Designing a minibinder against a FeoA-like protein

A lone phenylalanine sits in a loop beside a short, partly hydrophobic helix, the only aromatic side chain at this site. The target is a ferrous iron transporter FeoA-like domain-containing protein from Gammaproteobacteria, and its partner is a 94-residue minibinder. Every structure and binding effect described here is computed rather than measured.

Target sequence: MSINGKTLASLKRGQKGVIAAVDASDPQVQRLMVLGLVEGAEVELAGCAIGGDPLEFRLFGTGISLRQEQARHFSVSAHEFGD

Starting binder: QRIRVTFRSPALRALFRAAARELRRILAARGIELEVRFRDEPGGSPKADQRAFNAAIQARLLRFEEAGDEAAVAELLEFARSFNRDFVREARRQ

Computed backbone of the complex, before any changes:
Amino acid sequence: MSINGKTLASLKRGQKGVIAAVDASDPQVQRLMVLGLVEGAEVELAGCAIGGDPLEFRLFGTGISLRQEQARHFSVSAHEFGD
Amino acid sequence: QRIRVTFRSPALRALFRAAARELRRILAARGIELEVRFRDEPGGSPKADQRAFNAAIQARLLRFEEAGDEAAVAELLEFARSFNRDFVREARRQ
Repeated sequence: MSINGKTLASLKRGQKGVIAAVDASDPQVQRLMVLGLVEGAEVELAGCAIGGDPLEFRLFGTGISLRQEQARHFSVSAHEFGD
Repeated sequence: QRIRVTFRSPALRALFRAAARELRRILAARGIELEVRFRDEPGGSPKADQRAFNAAIQARLLRFEEAGDEAAVAELLEFARSFNRDFVREARRQ
């Protein structure tokens, strides 16, 4: 959990966020950046799997599944579109 | 060994040309030829081109991992991070 701000794991269903920073020290996070999860990208939480994990996000019109622990590495600004 | 990447939108052409040139350099160092095509289509978009380009990068990343080529993996990851940041920056200006 981020002590100092919101992350992709903090979004509610249907909410959008813009990635402000990425903790890229983890190799798995580096791989997610290849899919377009980088600073400036707009991401929407579409829902989650049974059990609440993984989280299902929309990025550039496609779905990406992130576990909550992965999503916490992506800080988001308090910016929202449509809600 | 040949990889083909096709761009279907004229939008952000300079960005995609530069990105393809850098990917070609990385792949050529490993004996892999990158064929780049520009096939503009009415339904094309730079976001779709970005997705296809990222998919090609991901596929090659997995192959380098299987081969144990750690230097290629690191170089490709850094390239992908830089390309995607550039893409997001330029796309927001559209």

The binder's second and third helices face that phenylalanine, target F60, along with the target helix around V34 and the stretch from G36 to A41. Each trial mutates the parent, meaning the best binder so far, and is compared with it.

Q: Binder E65 forms a salt bridge with target R31, A80 rests on target V34, and N84 lies against target G36 and V38. What do E65W, A80I and N84Q do in trial 1?

A: The variant ranks far lower, with no reliable pose. Losing the charge pair and crowding the interface are both plausible causes, and this trial cannot separate them.

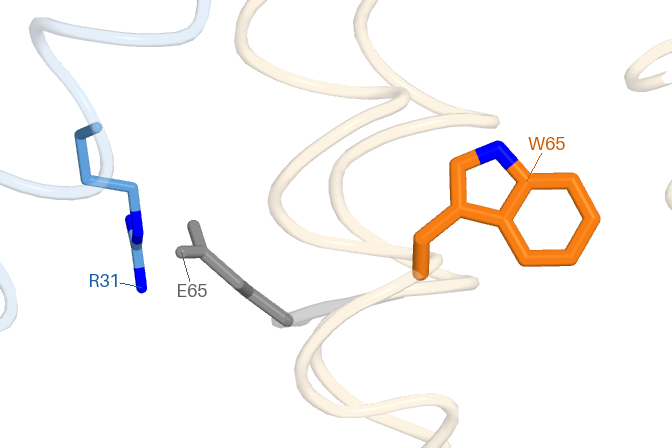
E65W near target R31, overlaid on the parent's pose, with the old side chain gray, the new one orange and the target blue. These views use one predicted model apiece and draw its polar contacts as dashes; only those that persist from model to model count as bonds in the text.

Q: Trial 2 combines Q50F, L61D and V88R. Binder Q50 touches target F60, L61 meets target R31, and V88 sits against target G40, A41 and F60. How does it fare?

A: It ranks far lower and cannot be placed with confidence. Two hydrophobic contact residues become charged, which may be costly where the interface excludes water.

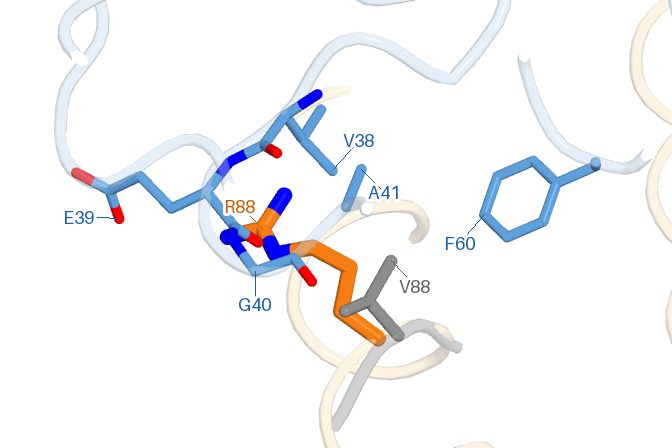
V88R overlaid on the parent's pose, near target G40, A41 and F60.

Q: Binder N54 hydrogen-bonds to the backbone of target V34, while L61 and R81 lean on target R31 and M33. What follows from N54L, L61V and R81D in trial 3?

A: The design ranks far lower, and its pose is uncertain. Leucine's side chain cannot make asparagine's hydrogen bond, though shortening the other two residues could matter as much.

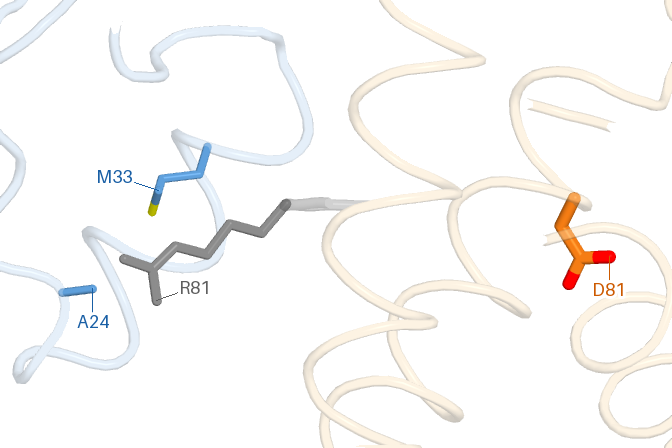
R81D overlaid on the parent's pose, near target A24 and M33.

Q: What about L77Y, R81G and R92M in trial 4? Binder L77 covers target Q30 and R31, R81 meets target M33, and R92 grazes target V18 and G40.

A: This combination ranks far lower, without a dependable complex. Tyrosine may be too bulky against the target helix, and glycine may loosen the binder's third helix.

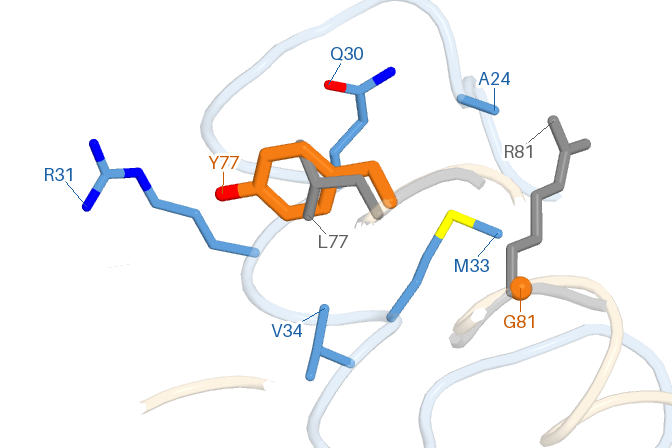
L77Y and R81G with target Q30, R31, M33 and V34.

Q: Trial 5 makes E65M alone, replacing the glutamate that pairs with target R31. What is the effect?

A: It ranks far lower, and no convincing pose emerges. Methionine has similar reach but no charge, so the salt bridge appears to be an anchor. Its loss could also suffice to explain trial 1.

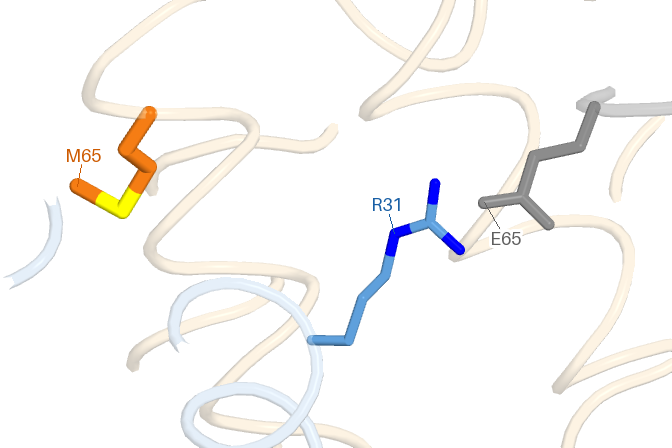
E65M overlaid on the parent's pose, near target R31.

Q: Binder R85, on the third helix, lies against target V38. What does R85A do in trial 6?

A: The mutant ranks far lower, with no settled placement. Arginine has a long hydrocarbon stem beneath its charged tip, and alanine is probably too short to cover the valine in the same way.

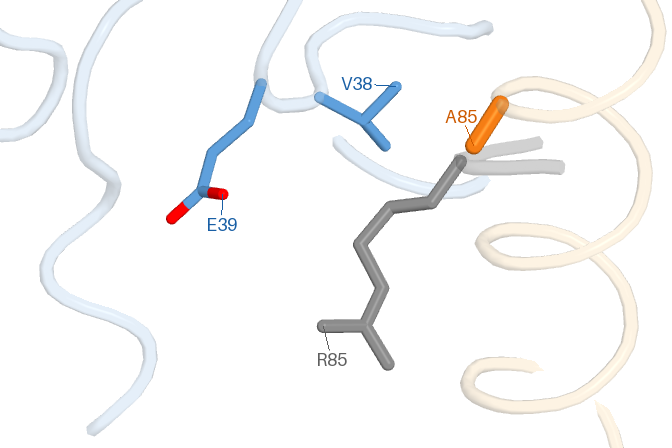
R85A with target V38 and E39.

Q: Near the end of that helix, binder R92 only brushes target V18 and G40. How does R92H compare in trial 7?

A: It ranks about level and is not kept. Histidine finds no lasting contact, while binder R51 gains a hydrogen bond to target T62. The original arginine seems to contribute little.

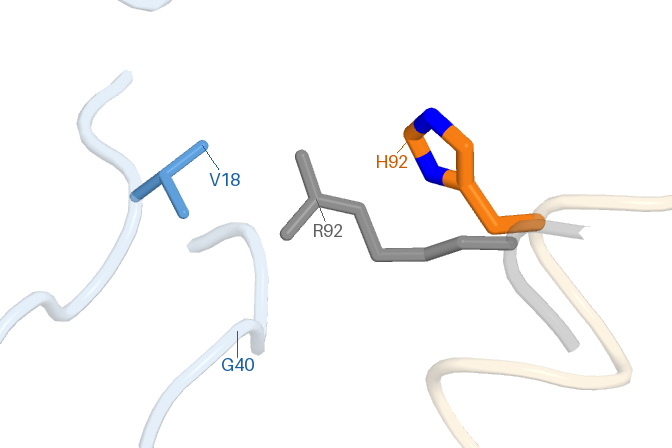
R92H with target V18 and G40.

Q: Trial 8 makes V88Q, where the valine meets target G40, A41 and F60. Where does it land?

A: It ranks lower than the parent. Glutamine touches the same residues, but neighboring binder F87 loses contact with target F60. A longer, polar side chain probably fits this largely nonpolar spot less neatly.

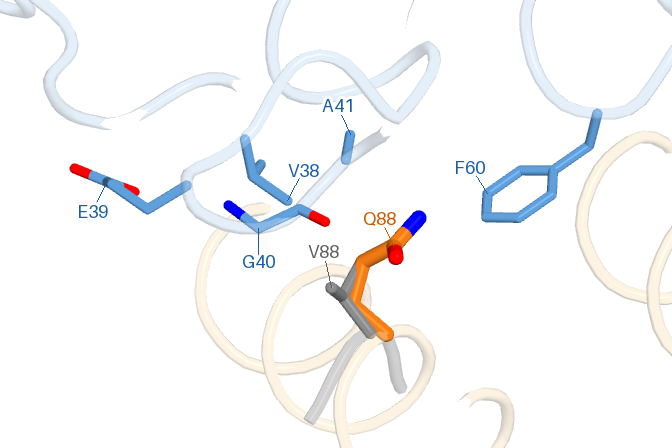
V88Q with target G40, A41 and F60.

Q: Binder Q58 skims target R31 and V34, E70 has no regular target contact, and A80 rests on target V34. What comes of Q58L, E70R and A80G in trial 9?

A: The variant ranks higher, and all three mutations enter the parent. L58 packs against target L35, G80 only grazes target V34, and R70 stays clear of the target. Binder N84 gains a hydrogen bond to the backbone of target V34. The leucine pairing may add hydrophobic burial, and glycine may let the helix settle closer, but no mutation can be credited alone.

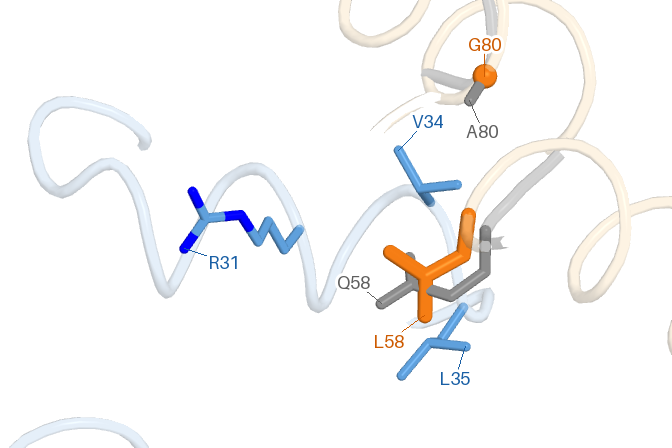
Q58L and A80G with target R31, V34 and L35.

Q: Binder A18, in the first helix, makes no steady contact with the target. What does A18R do in trial 10?

A: It ranks higher and is carried forward. Arginine makes no steady contact either, so the interface contacts do not explain the gain.

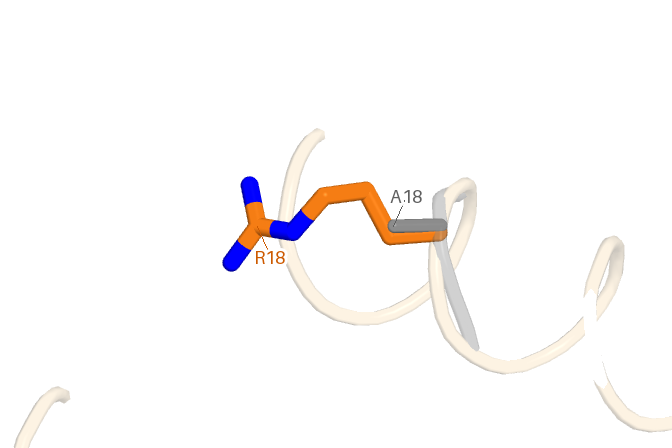
A18R, with no target residue close enough to draw.

Q: Trial 11 brings I32V, A91L and R92K. Binder I32, in a strand, and A91 lack stable target contacts, while R92 brushes target V18, G40 and E80. What happens?

A: This design ranks higher and becomes the parent. L91 joins the side chains around target F60, and K92 lies against target G40 and hydrogen-bonds to its backbone. Binder V32 remains off the interface. The new contacts plausibly secure the end of the third helix, though their separate shares are unknown.

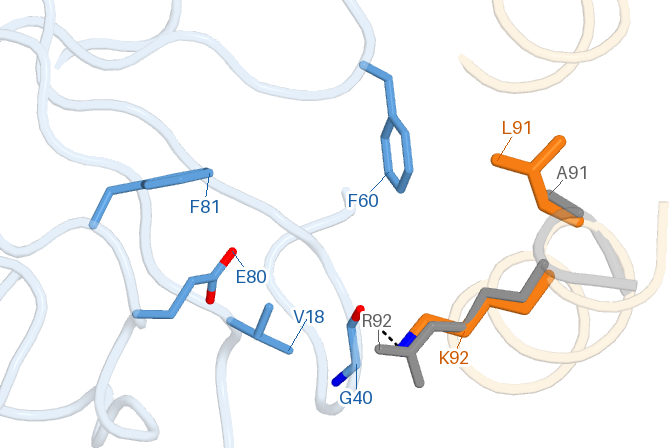
R92K and A91L with target V18, G40, F60 and E80.

Q: Binder N54 now touches target V34 and L35 while keeping its backbone bond, R85 meets target V38 and forms a salt bridge with E39, and V88 still contacts target G40, A41 and F60. How do N54M, R85V and V88F fare in trial 12?

A: Together they rank lower. F88 additionally reaches target G36 and V38, and binder N84 gains a bond to the backbone of target M33. However, position 54 loses its hydrogen bond and position 85 its salt bridge, and binder Q50, I57 and R81 also lose contacts. Extra hydrophobic bulk apparently does not repay those losses.

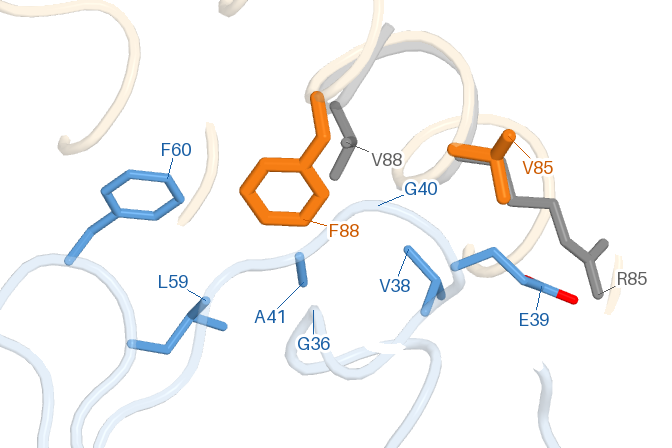
V88F and R85V with target G36, V38, E39, G40, A41 and F60.

Q: Trial 13 makes F64Y at a second-helix position with no consistent target contact. What does the added hydroxyl do?

A: The ranking is essentially unchanged, and the parent stays. Tyrosine also finds no target partner. Binder R81 loses its hydrogen bond to target Q30, suggesting that this bond matters little.

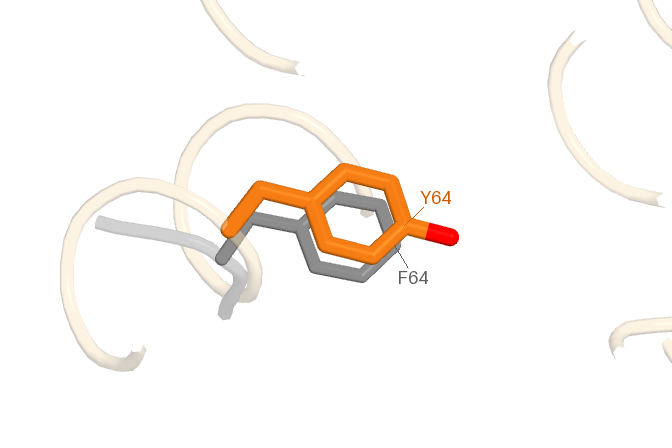
F64Y, with no target residue near enough to show.

Q: Binder K47 touches target F60, L58 meets target L35, and R85 engages target V38 and E39. What do K47M, L58I and R85Y yield in trial 14?

A: The result ranks far lower and lacks a trustworthy pose. Tyrosine cannot keep the salt bridge, and isoleucine branches differently from leucine, but the cause remains unresolved among the three mutations.

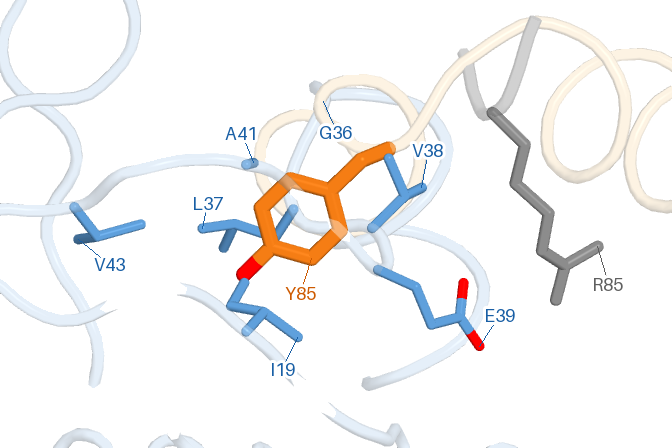
R85Y overlaid on the parent's pose, near target V38 and E39.

Q: Trial 15 joins A48E and A59R, at positions without steady target contacts, to V88T, which faces target G40, A41 and F60. How does it compare?

A: It ranks far lower, with its placement in doubt. Threonine adds polarity at the interface, and the new charges might disturb the second helix. The contacts offer no clear explanation.

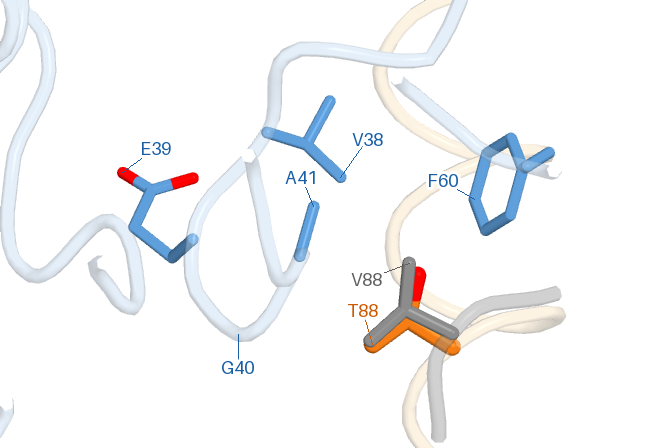
V88T with target G40, A41 and F60.

Q: In trial 16, the same V88T comes with Q50N and R81A. Binder Q50 touches target F60, while R81 lies on target Q30 and M33 and hydrogen-bonds to the former. What results?

A: It ranks roughly even with the parent, which is retained. N50 only grazes target F60, A81 still touches target M33, and T88 keeps target G40. Valine-sized threonine is tolerable in this company, which shifts suspicion in trial 15 toward A48E or A59R.

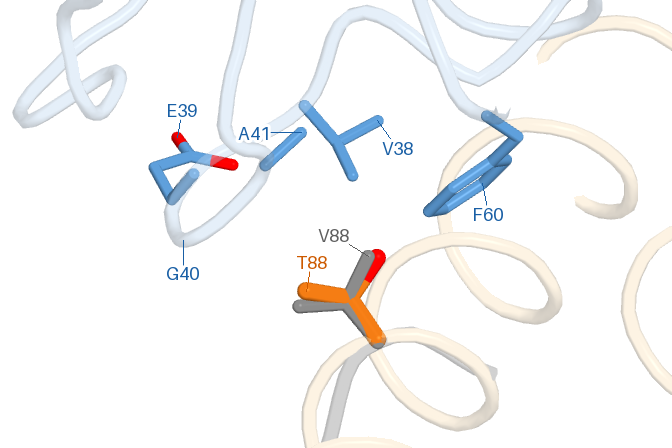
V88T with target V38, E39, G40, A41 and F60.

Q: Binder K47 and Q50 both touch target F60, and E65 pairs with target R31. What is the effect of K47L, Q50F and E65A in trial 17?

A: The variant ranks far lower and has no reliable pose. Given trial 5, the missing salt bridge is the likeliest cause, so little can be concluded about the other two mutations.

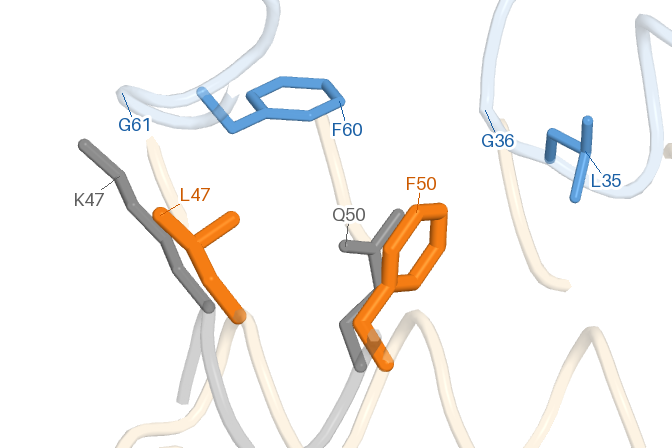
Q50F and K47L with target L35, G36, F60 and G61.

Q: Trial 18 makes R81Y alone, replacing the arginine that lies across target Q30 and M33. How does it do?

A: It ranks lower. Tyrosine touches target M33, V38 and E39 and hydrogen-bonds to E39, but leaves Q30. Binder R85 also gains packing against target E39. Since alanine is tolerated in trial 16, an awkward fit of the ring seems likelier than the lost contact to explain the drop.

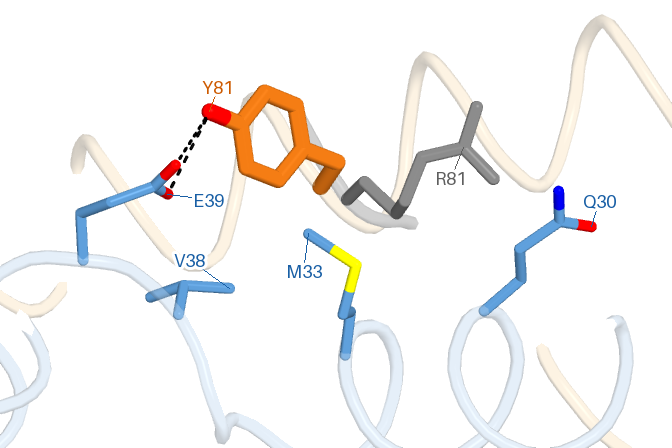
R81Y with target Q30, M33, V38 and E39.

Q: Binder L61 now just skims target R31, N84 bonds to the backbone of target V34 and touches G36 and V38, and K92 bonds to the backbone of target G40. What do L61F, N84E and K92Y do in trial 19?

A: The design ranks far lower. F61 spreads over target Q30, R31 and V34, E84 keeps its packing, and Y92 merely brushes target E42. The backbone hydrogen bonds from binder positions 54, 84 and 92 all vanish, as does the bond from R81 to target Q30. Charged glutamate cannot donate a hydrogen bond as asparagine can, and the ring at 61 may push the second helix out of place.

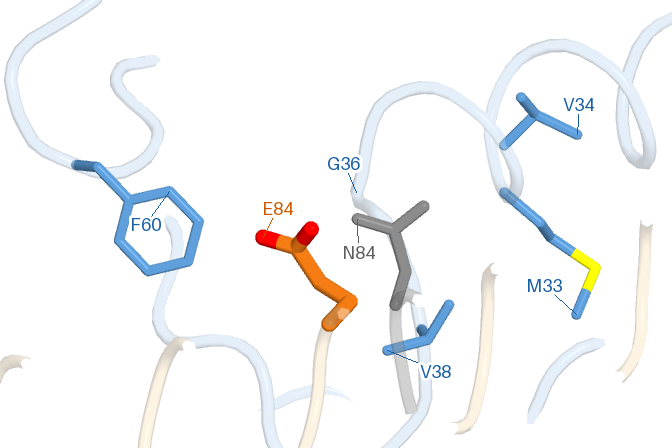
N84E with target M33, V34, G36, V38 and F60.

The best design overall comes from trial 11 and carries A18R, I32V, Q58L, E70R, A80G, A91L and R92K. It ranks far higher than the start, and its interface is predicted with confidence.

Final binder: QRIRVTFRSPALRALFRRAARELRRILAARGVELEVRFRDEPGGSPKADQRAFNAAILARLLRFEEAGDRAAVAELLEFGRSFNRDFVRELKRQ

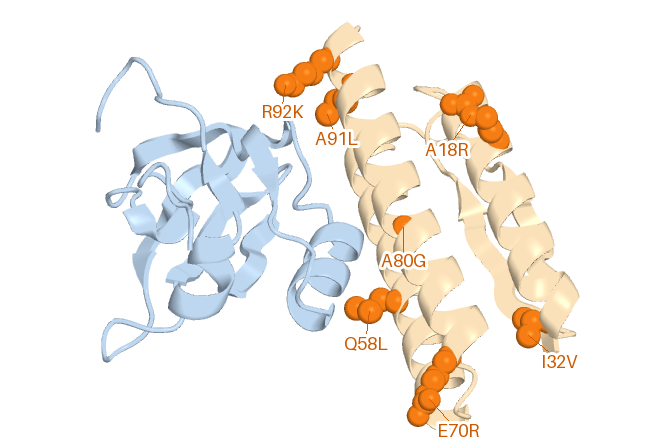
The final complex, with the target pale blue, the binder pale orange and side chains that differ from the start as orange spheres.

The predictions favor a binder with glutamate at 65 to pair with target R31, and arginine at 85 to cover target V38 and reach E39. At 88 they prefer a compact side chain such as valine against target G40, A41 and F60. Single mutations support each of these choices, as well as the unexplained benefit of arginine at 18.

Less directly, the combined mutations favor asparagines at 54 and 84 for the backbone of target V34, lysine at 92 for the backbone of target G40, leucines at 58 and 91 for target L35 and F60, and a small residue at 80. Binder K47, Q50 and F87 complete the surroundings of target F60, while I57 and L77 rest on the target helix.

For predicted binding, avoid removing the charge at 65, cutting back 85, or placing a long polar side chain at 88 or tyrosine at 81. Be wary, too, of bulky residues that add contact at the expense of hydrogen bonds to the target's backbone.